# Side-chain replacements in a nanobody against a WXG repeat protein

The target is a WXG repeat protein from Pseudonocardiaceae.

Target sequence: MDLTGNSGVDDTPAELAARAEEAARALYLRTSSTVDADSLASAGEMHEVLGSLKLVVESITRCLPELGIWLEERLWTGTLGGSTPAAAGYDELTESIFEVTSALSRAHRMSSALGRELQVAQAASVDLAKQ

Starting nanobody, numbered sequentially along the chain: DVQLVESGGGLVQPGGSLRLSCVASGFDLSRYFVGWVRQAPGKGLEWVSDILFLGRTLYADSVKGRFAISRDNAKNTLYLQMNRLKPEDTAVYYCARHSVGGGGGKSVAFDIAGQGTQVTVSS

Structure prediction before any mutation:
Amino acid sequence: MDLTGNSGVDDTPAELAARAEEAARALYLRTSSTVDADSLASAGEMHEVLGSLKLVVESITRCLPELGIWLEERLWTGTLGGSTPAAAGYDELTESIFEVTSALSRAHRMSSALGRELQVAQAASVDLAKQ
Amino acid sequence: DVQLVESGGGLVQPGGSLRLSCVASGFDLSRYFVGWVRQAPGKGLEWVSDILFLGRTLYADSVKGRFAISRDNAKNTLYLQMNRLKPEDTAVYYCARHSVGGGGGKSVAFDIAGQGTQVTVSS
Repeated sequence: MDLTGNSGVDDTPAELAARAEEAARALYLRTSSTVDADSLASAGEMHEVLGSLKLVVESITRCLPELGIWLEERLWTGTLGGSTPAAAGYDELTESIFEVTSALSRAHRMSSALGRELQVAQAASVDLAKQ
Repeated sequence: DVQLVESGGGLVQPGGSLRLSCVASGFDLSRYFVGWVRQAPGKGLEWVSDILFLGRTLYADSVKGRFAISRDNAKNTLYLQMNRLKPEDTAVYYCARHSVGGGGGKSVAFDIAGQGTQVTVSS
């Protein structure tokens, strides 16, 4: 929820991605030992952060295939890019989309593995959260 | 030398099955949208099925649920499994590579197609 309480309803995917980047960067700064020696308040906060990071990664993992599907469908139907793509030639566009979708497929596998490791870390931190 | 070669057509009774094959040479099938089109006697080309980069499959309504397209990247080969065949499936079937990213689906825009394989469904 943004400061207005309205952000999730009207935001574009690009705006949502930009806010995710801002939040991730702020998290990095707040956990940096060179910025604040007491950056985390407790082991309980560590457990919460790990849980939230796991959920972020799970959401990213789910959206990556959808981005690939969007591109493939637009290429297949001929609706990608409107009037300006004519300058790029169709074989070049097809090759670019193949490269993007291939990279998204690899990223999907990597993100799935990352999510599993964050779940392991979160689960291992559960006894620390009781402190 | 870019080429598509279809095989597997033949005469079959209604309700029967056939498996068509298409071997590609000179290019990598996985880098293009590829699929099947057919031409019934006296009619124009009709789009049948496509397979996309990540393996998503798309079908004309007239064949959905009866036909299954697949691709074996290691053999650079495209397949069409045709089940529960009907007399209206009688056609020459062509394996085709799309020439442009626009015009997929019901548009039959190709830069390469094979010579075709005849499928006849008759009692």

All structures and outcomes here are computed predictions, and none has been measured.

## F33I and V100G

With F33I and V100G, predicted binding is stronger than for the starting design. Binder Phe33 lies against target Glu72, Leu75 and Trp76, and the smaller Ile keeps the latter two. Gly100 gives up most of Val's contact with target Tyr90. These reduced contacts do not explain the gain, and neither replacement is tested alone. The variant becomes the incumbent.

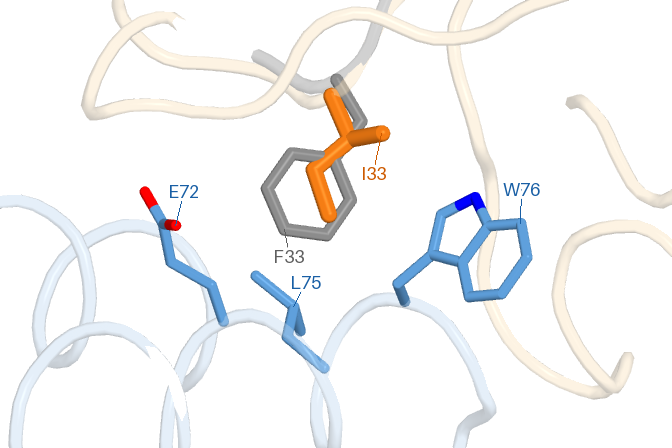
F33I with target Glu72, Leu75 and Trp76, showing the old side chain in gray, the new in orange and target residues in blue. Each close-up shows one of several predicted models, with close polar atoms joined by dashes; a bond that most other predictions lack is treated as absent in the text.

## I33P, F53L and L58V

Combining I33P, F53L and L58V is expected to reduce affinity sharply, and the variant cannot be placed reliably on the target. In the incumbent, Ile33 and Leu58 both touch target Trp76, while binder Phe53 rests against target Glu72, Leu75, Thr94, Ile97 and Phe98. Leu may cover that largely nonpolar patch less fully, and Pro may distort the binder's backbone.

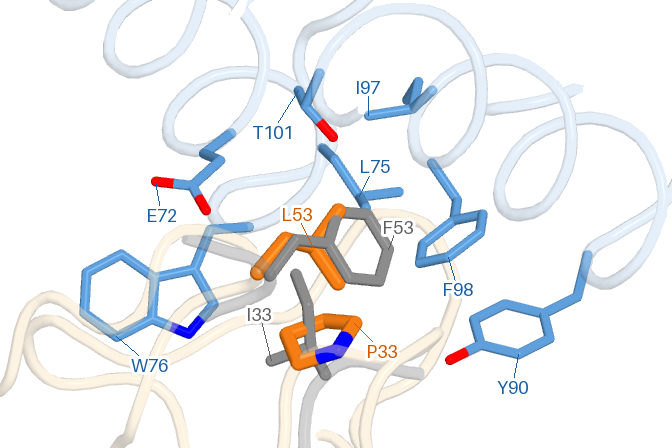
F53L and I33P with target Glu72, Leu75, Trp76, Tyr90, Ile97, Phe98 and Thr101.

## I33F and L58R

The variant carrying I33F and L58R is inferior by the score. It restores the original Phe33 and puts a long, charged side chain in place of Leu58, altering two neighbors of target Trp76 at once. No dependable model of the complex shows which is responsible.

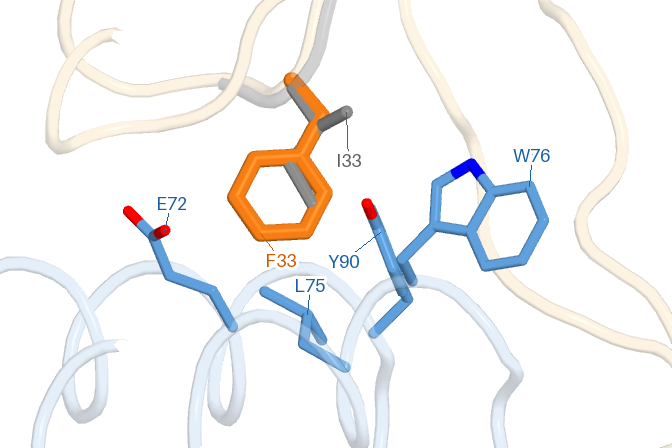
I33F with target Glu72, Leu75, Trp76 and Tyr90.

## Y32H, L58R and V108S

Y32H, L58R and V108S together weaken predicted binding and leave the binding geometry uncertain. In the incumbent, Tyr32 only grazes target Asp91 and Thr94, and binder Val108 has no consistent partner. Suspicion falls on L58R, which changes a contact with target Trp76 and is shared with the previous variant, but it is not isolated.

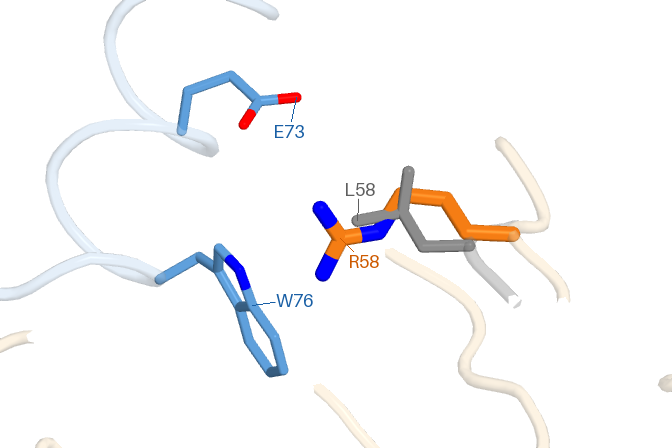
L58R with target Glu73 and Trp76.

## L54R, S99L and G103L

With L54R, S99L and G103L, predicted binding is much weaker. Binder Leu54 lies against target Gly68, Glu72 and Thr101, while binder Ser99 and Gly103 lightly touch target Tyr90 and Thr77, respectively. All three replacements add bulk and may crowd the interface, although the variant's placement is too uncertain to confirm this.

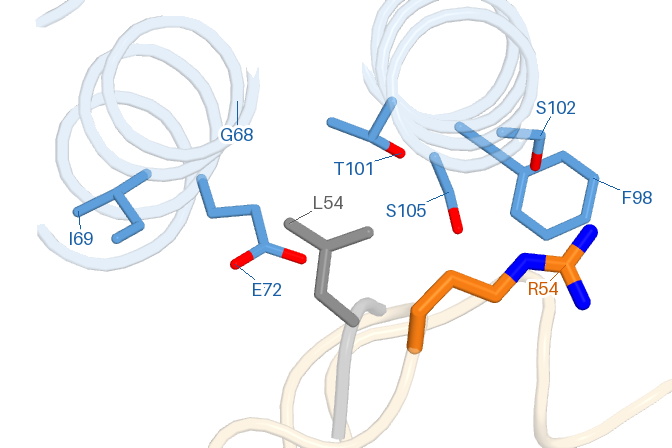
L54R, overlaid on the incumbent's pose, with target Gly68, Ile69, Glu72, Phe98, Thr101, Ser102 and Ser105.

## S30E, L52F and F110Y

Combining S30E, L52F and F110Y is expected to enhance affinity greatly, and all three are carried forward. Binder Phe52 meets target Glu72 and Trp76 as Leu did, now with an aromatic ring. Binder Tyr110 just reaches Trp76, whereas Phe had no stable contact, and position 30 stays at the edge of target Phe98.

Elsewhere, binder Tyr32 settles against target Thr94, binder Arg56 gains a salt bridge to target Glu72, and binder His98 hydrogen-bonds to the Trp76 backbone. Binder Leu54 loses its packing against target Gly68 and Glu72. The gain may reflect this wider adjustment and cannot be assigned to one replacement.

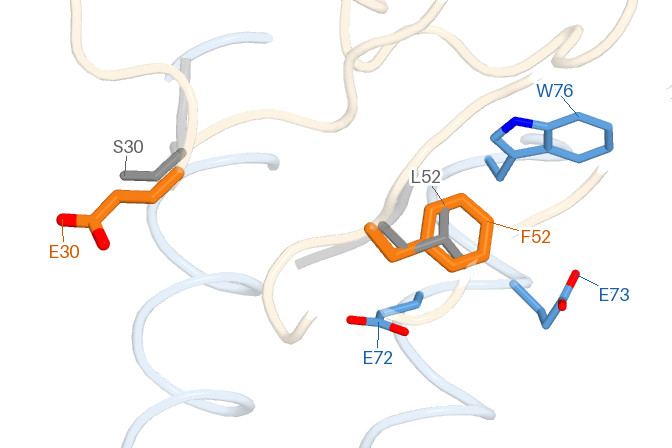
L52F and S30E with target Glu72, Glu73 and Trp76.

## R31H and G105Y

The R31H and G105Y variant is far inferior by the score and yields no trustworthy complex. Binder Arg31 forms salt bridges with target Glu95 and Glu99 and lies against target Phe98. The shorter, mostly neutral His probably cannot sustain those bridges. Tyr105 also adds a ring where Gly only brushed target Trp76.

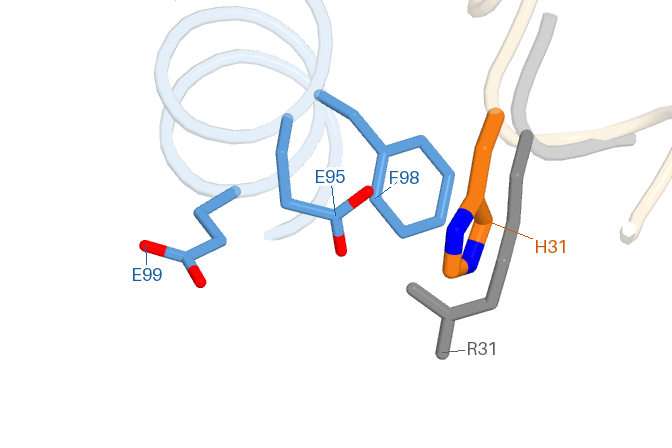
R31H with target Glu95, Phe98 and Glu99.

## E30V, R31F and R56W

E30V, R31F and R56W make predicted binding much weaker, with no well-defined bound position. Binder Glu30 is peripheral, but Arg56 bridges to target Glu72 and Glu73 and touches target Ile69. Replacing both arginines with aromatics removes positive charge opposite two acidic patches, a plausible cause of the loss.

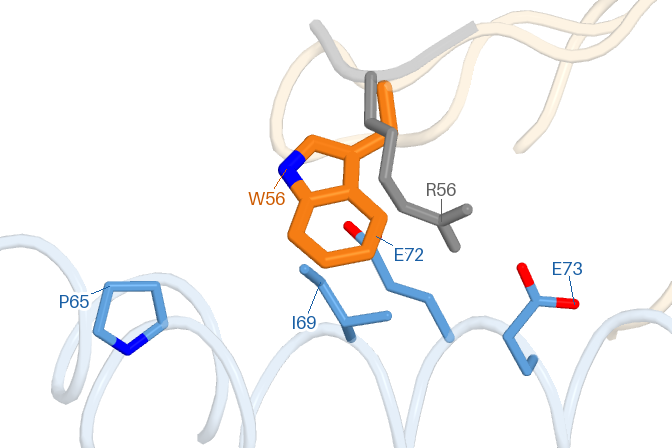
R56W, overlaid on the incumbent's pose, with target Pro65, Ile69, Glu72 and Glu73.

## L58K

L58K alone is expected to enhance affinity and joins the incumbent. Lys retains Leu's contact with target Trp76 and adds a salt bridge to target Glu73, although binder Leu54 loses contact with target Thr101. The benefit probably comes from pairing a hydrocarbon stem with a charged tip. Charge may not be sufficient, since both Arg58 variants fare worse, albeit alongside other replacements and on an earlier incumbent.

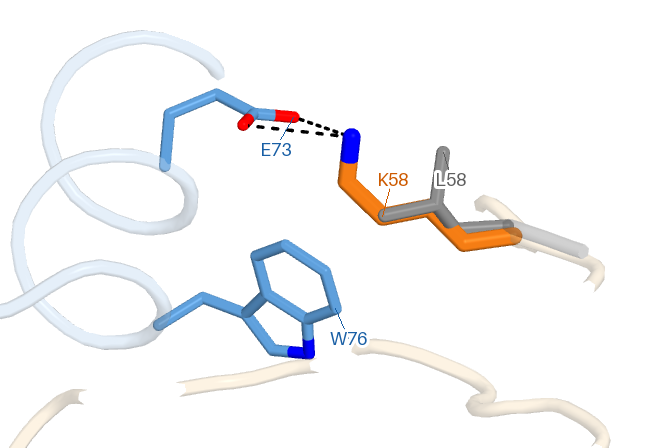
L58K with target Glu73 and Trp76.

## G103A

G103A leaves predicted binding essentially unchanged and is not adopted. Gly and Ala both hydrogen-bond through their backbone to that of target Trp76 and Thr77, so the added methyl group appears to matter little.

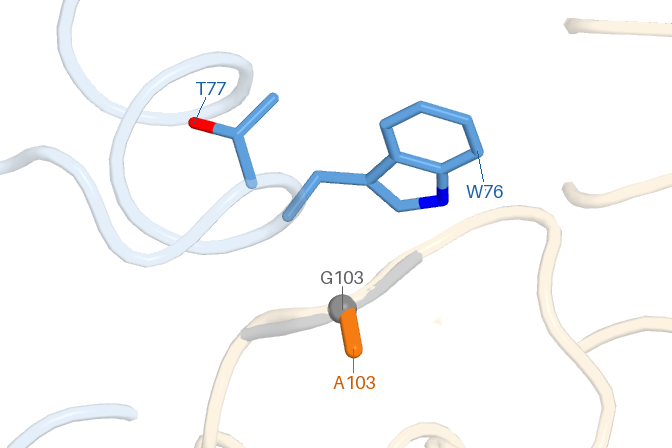
G103A with target Trp76 and Thr77.

## F52Q, K58V and S99V

The variant with F52Q, K58V and S99V is far inferior by the score. Binder Gln52 and Val58 still touch target Trp76, but the first loses Phe's packing against target Glu72 and the second loses the salt bridge to target Glu73. Position 99 remains marginal. Binder Tyr32 and Phe53 also lose target Thr94 and Thr101, respectively, and new contacts from binder Glu30 and Leu54 apparently do not compensate.

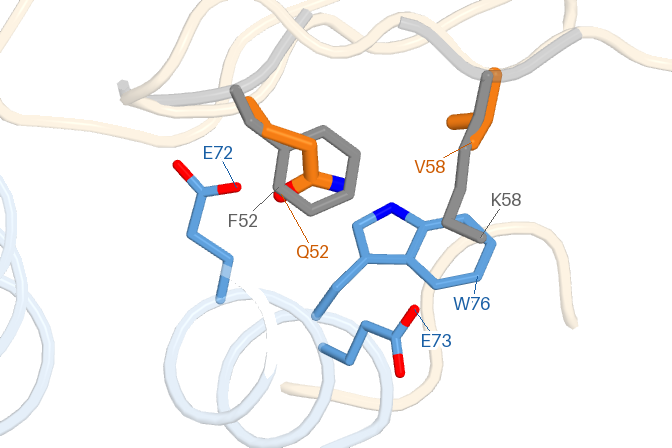
F52Q and K58V with target Glu72, Glu73 and Trp76.

## R31M and G100W

R31M with G100W is expected to reduce affinity greatly, and no reliable pose emerges. Uncharged Met cannot reproduce the salt bridge from binder Arg31 to target Glu95. Binder Gly100 sits just within reach of target Leu75, Tyr90, Leu93 and Thr94, where Trp may not fit. Either change could account for the loss.

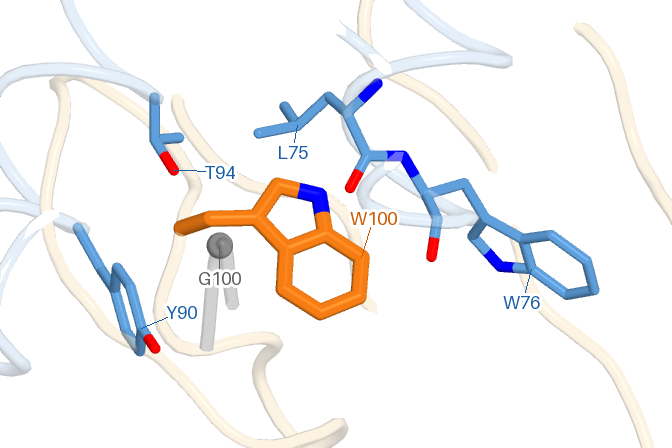
G100W, overlaid on the incumbent's pose, with target Leu75, Trp76, Tyr90 and Thr94.

## E30G, F52L and G104P

With E30G, F52L and G104P, predicted binding is weaker. Position 30 stays peripheral, and binder Leu52 keeps the contacts with target Glu72 and Trp76. Binder Pro104 rests against Trp76 but loses the backbone hydrogen bond that Gly made to it. Proline lacks an amide hydrogen and restricts the backbone, making it a plausible, though unisolated, cause.

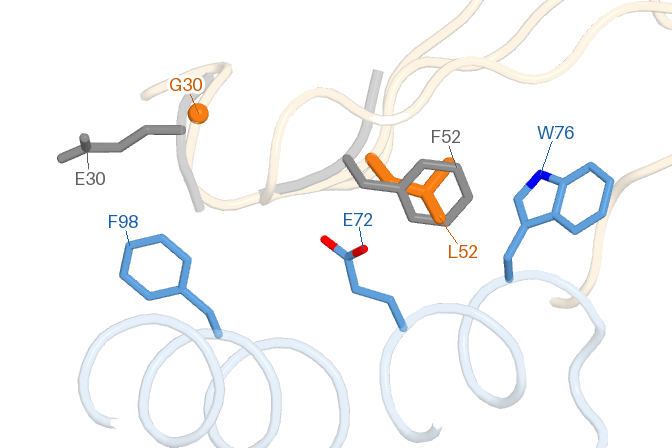
F52L and E30G with target Glu72, Trp76 and Phe98.

## F52I

F52I on its own is inferior by the score. Ile still meets target Glu72 and Trp76, but neighboring binder Phe53 loses its backbone hydrogen bond to Glu72 and its contact with target Thr101. Binder Tyr32 also parts from target Thr94. Branching close to the backbone may shift the loop that presents Phe53.

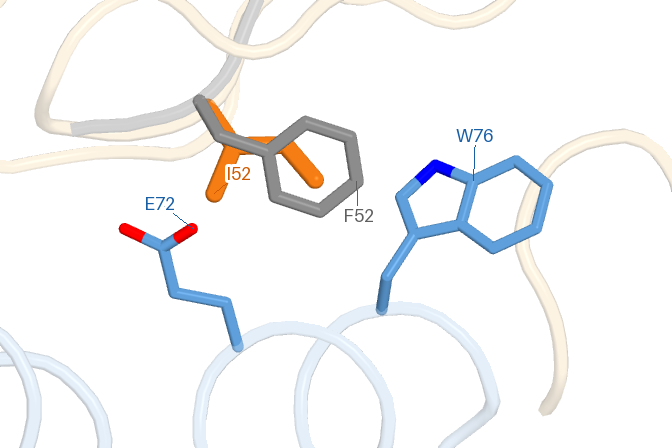
F52I with target Glu72 and Trp76.

## E30I and F52Y

E30I and F52Y together are expected to reduce affinity sharply, and the modelled complex is unreliable. Binder Glu30 only skims target Phe98, whereas binder Phe52 sits against target Glu72 and Trp76. An added hydroxyl may be hard to accommodate there, though an effect of Ile30 cannot be excluded.

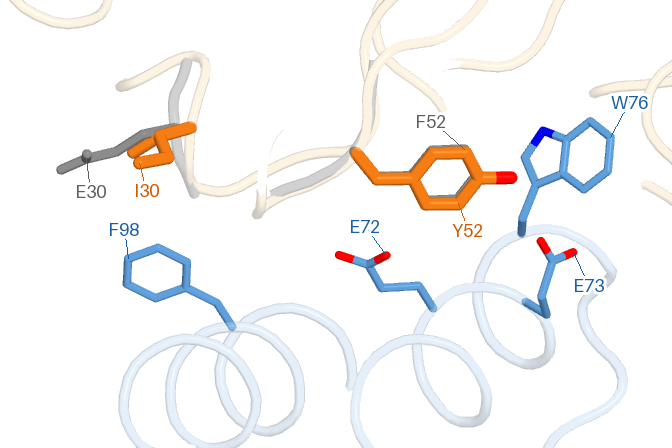
F52Y and E30I with target Glu72, Glu73, Trp76 and Phe98.

## F52L and K106T

F52L with K106T gives about the same predicted binding, so the incumbent stays. Binder Leu52 preserves the contacts with target Glu72 and Trp76, and neither Lys nor Thr at 106 engages the target consistently. Binder His98 and Gly103 lose hydrogen bonds to Trp76, perhaps offset by one gained from the binder's Leu54 backbone to Glu72. Leu thus appears tolerable at 52, which cautions against crediting Phe52 alone for the earlier large gain.

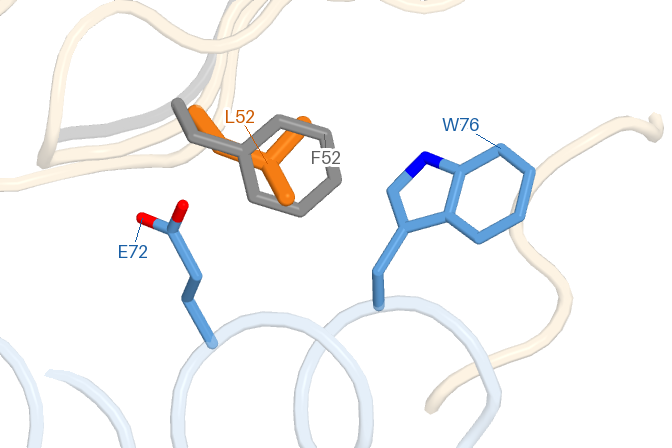
F52L with target Glu72 and Trp76.

## The final design and what the predictions favor

The best design is the L58K variant, which carries S30E, F33I, L52F, L58K, V100G and F110Y. Its predicted binding is much stronger than that of the start, and its interface is modelled with moderate confidence.

Final sequence: DVQLVESGGGLVQPGGSLRLSCVASGFDLERYIVGWVRQAPGKGLEWVSDIFFLGRTKYADSVKGRFAISRDNAKNTLYLQMNRLKPEDTAVYYCARHSGGGGGGKSVAYDIAGQGTQVTVSS

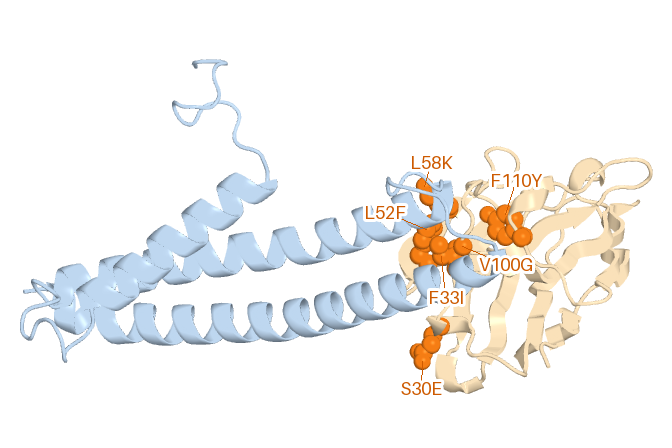
The final complex, with the target in pale blue, the binder in pale orange and side chains that differ from the start as orange spheres.

The predictions favor a binder that surrounds target Trp76. Binder Ile33, Trp47, Phe52, Lys58 and His98 pack against it, while Asp50, His98, Tyr110 and the backbone at 103 and 104 supply hydrogen bonds. Nearby, the ring of binder Phe53 covers the patch around target Leu75, Ile97 and Phe98. Position 52 suits Phe or apparently Leu, and 103 accepts Gly or Ala.

They also favor positive charge opposite the target's glutamates: binder Arg31 facing Glu95, Arg56 facing Glu72 and Glu73, and Lys58 facing Glu73.

The clearest replacement to avoid is Ile at 52, which is tested alone. Combined replacements also argue, less directly, against removing Arg31, Phe53 or Arg56, and against Gln or Tyr at 52, Val or Arg at 58, Pro at 33 or 104, and added bulk at 54, 100 or 105, or beyond Ala at 103.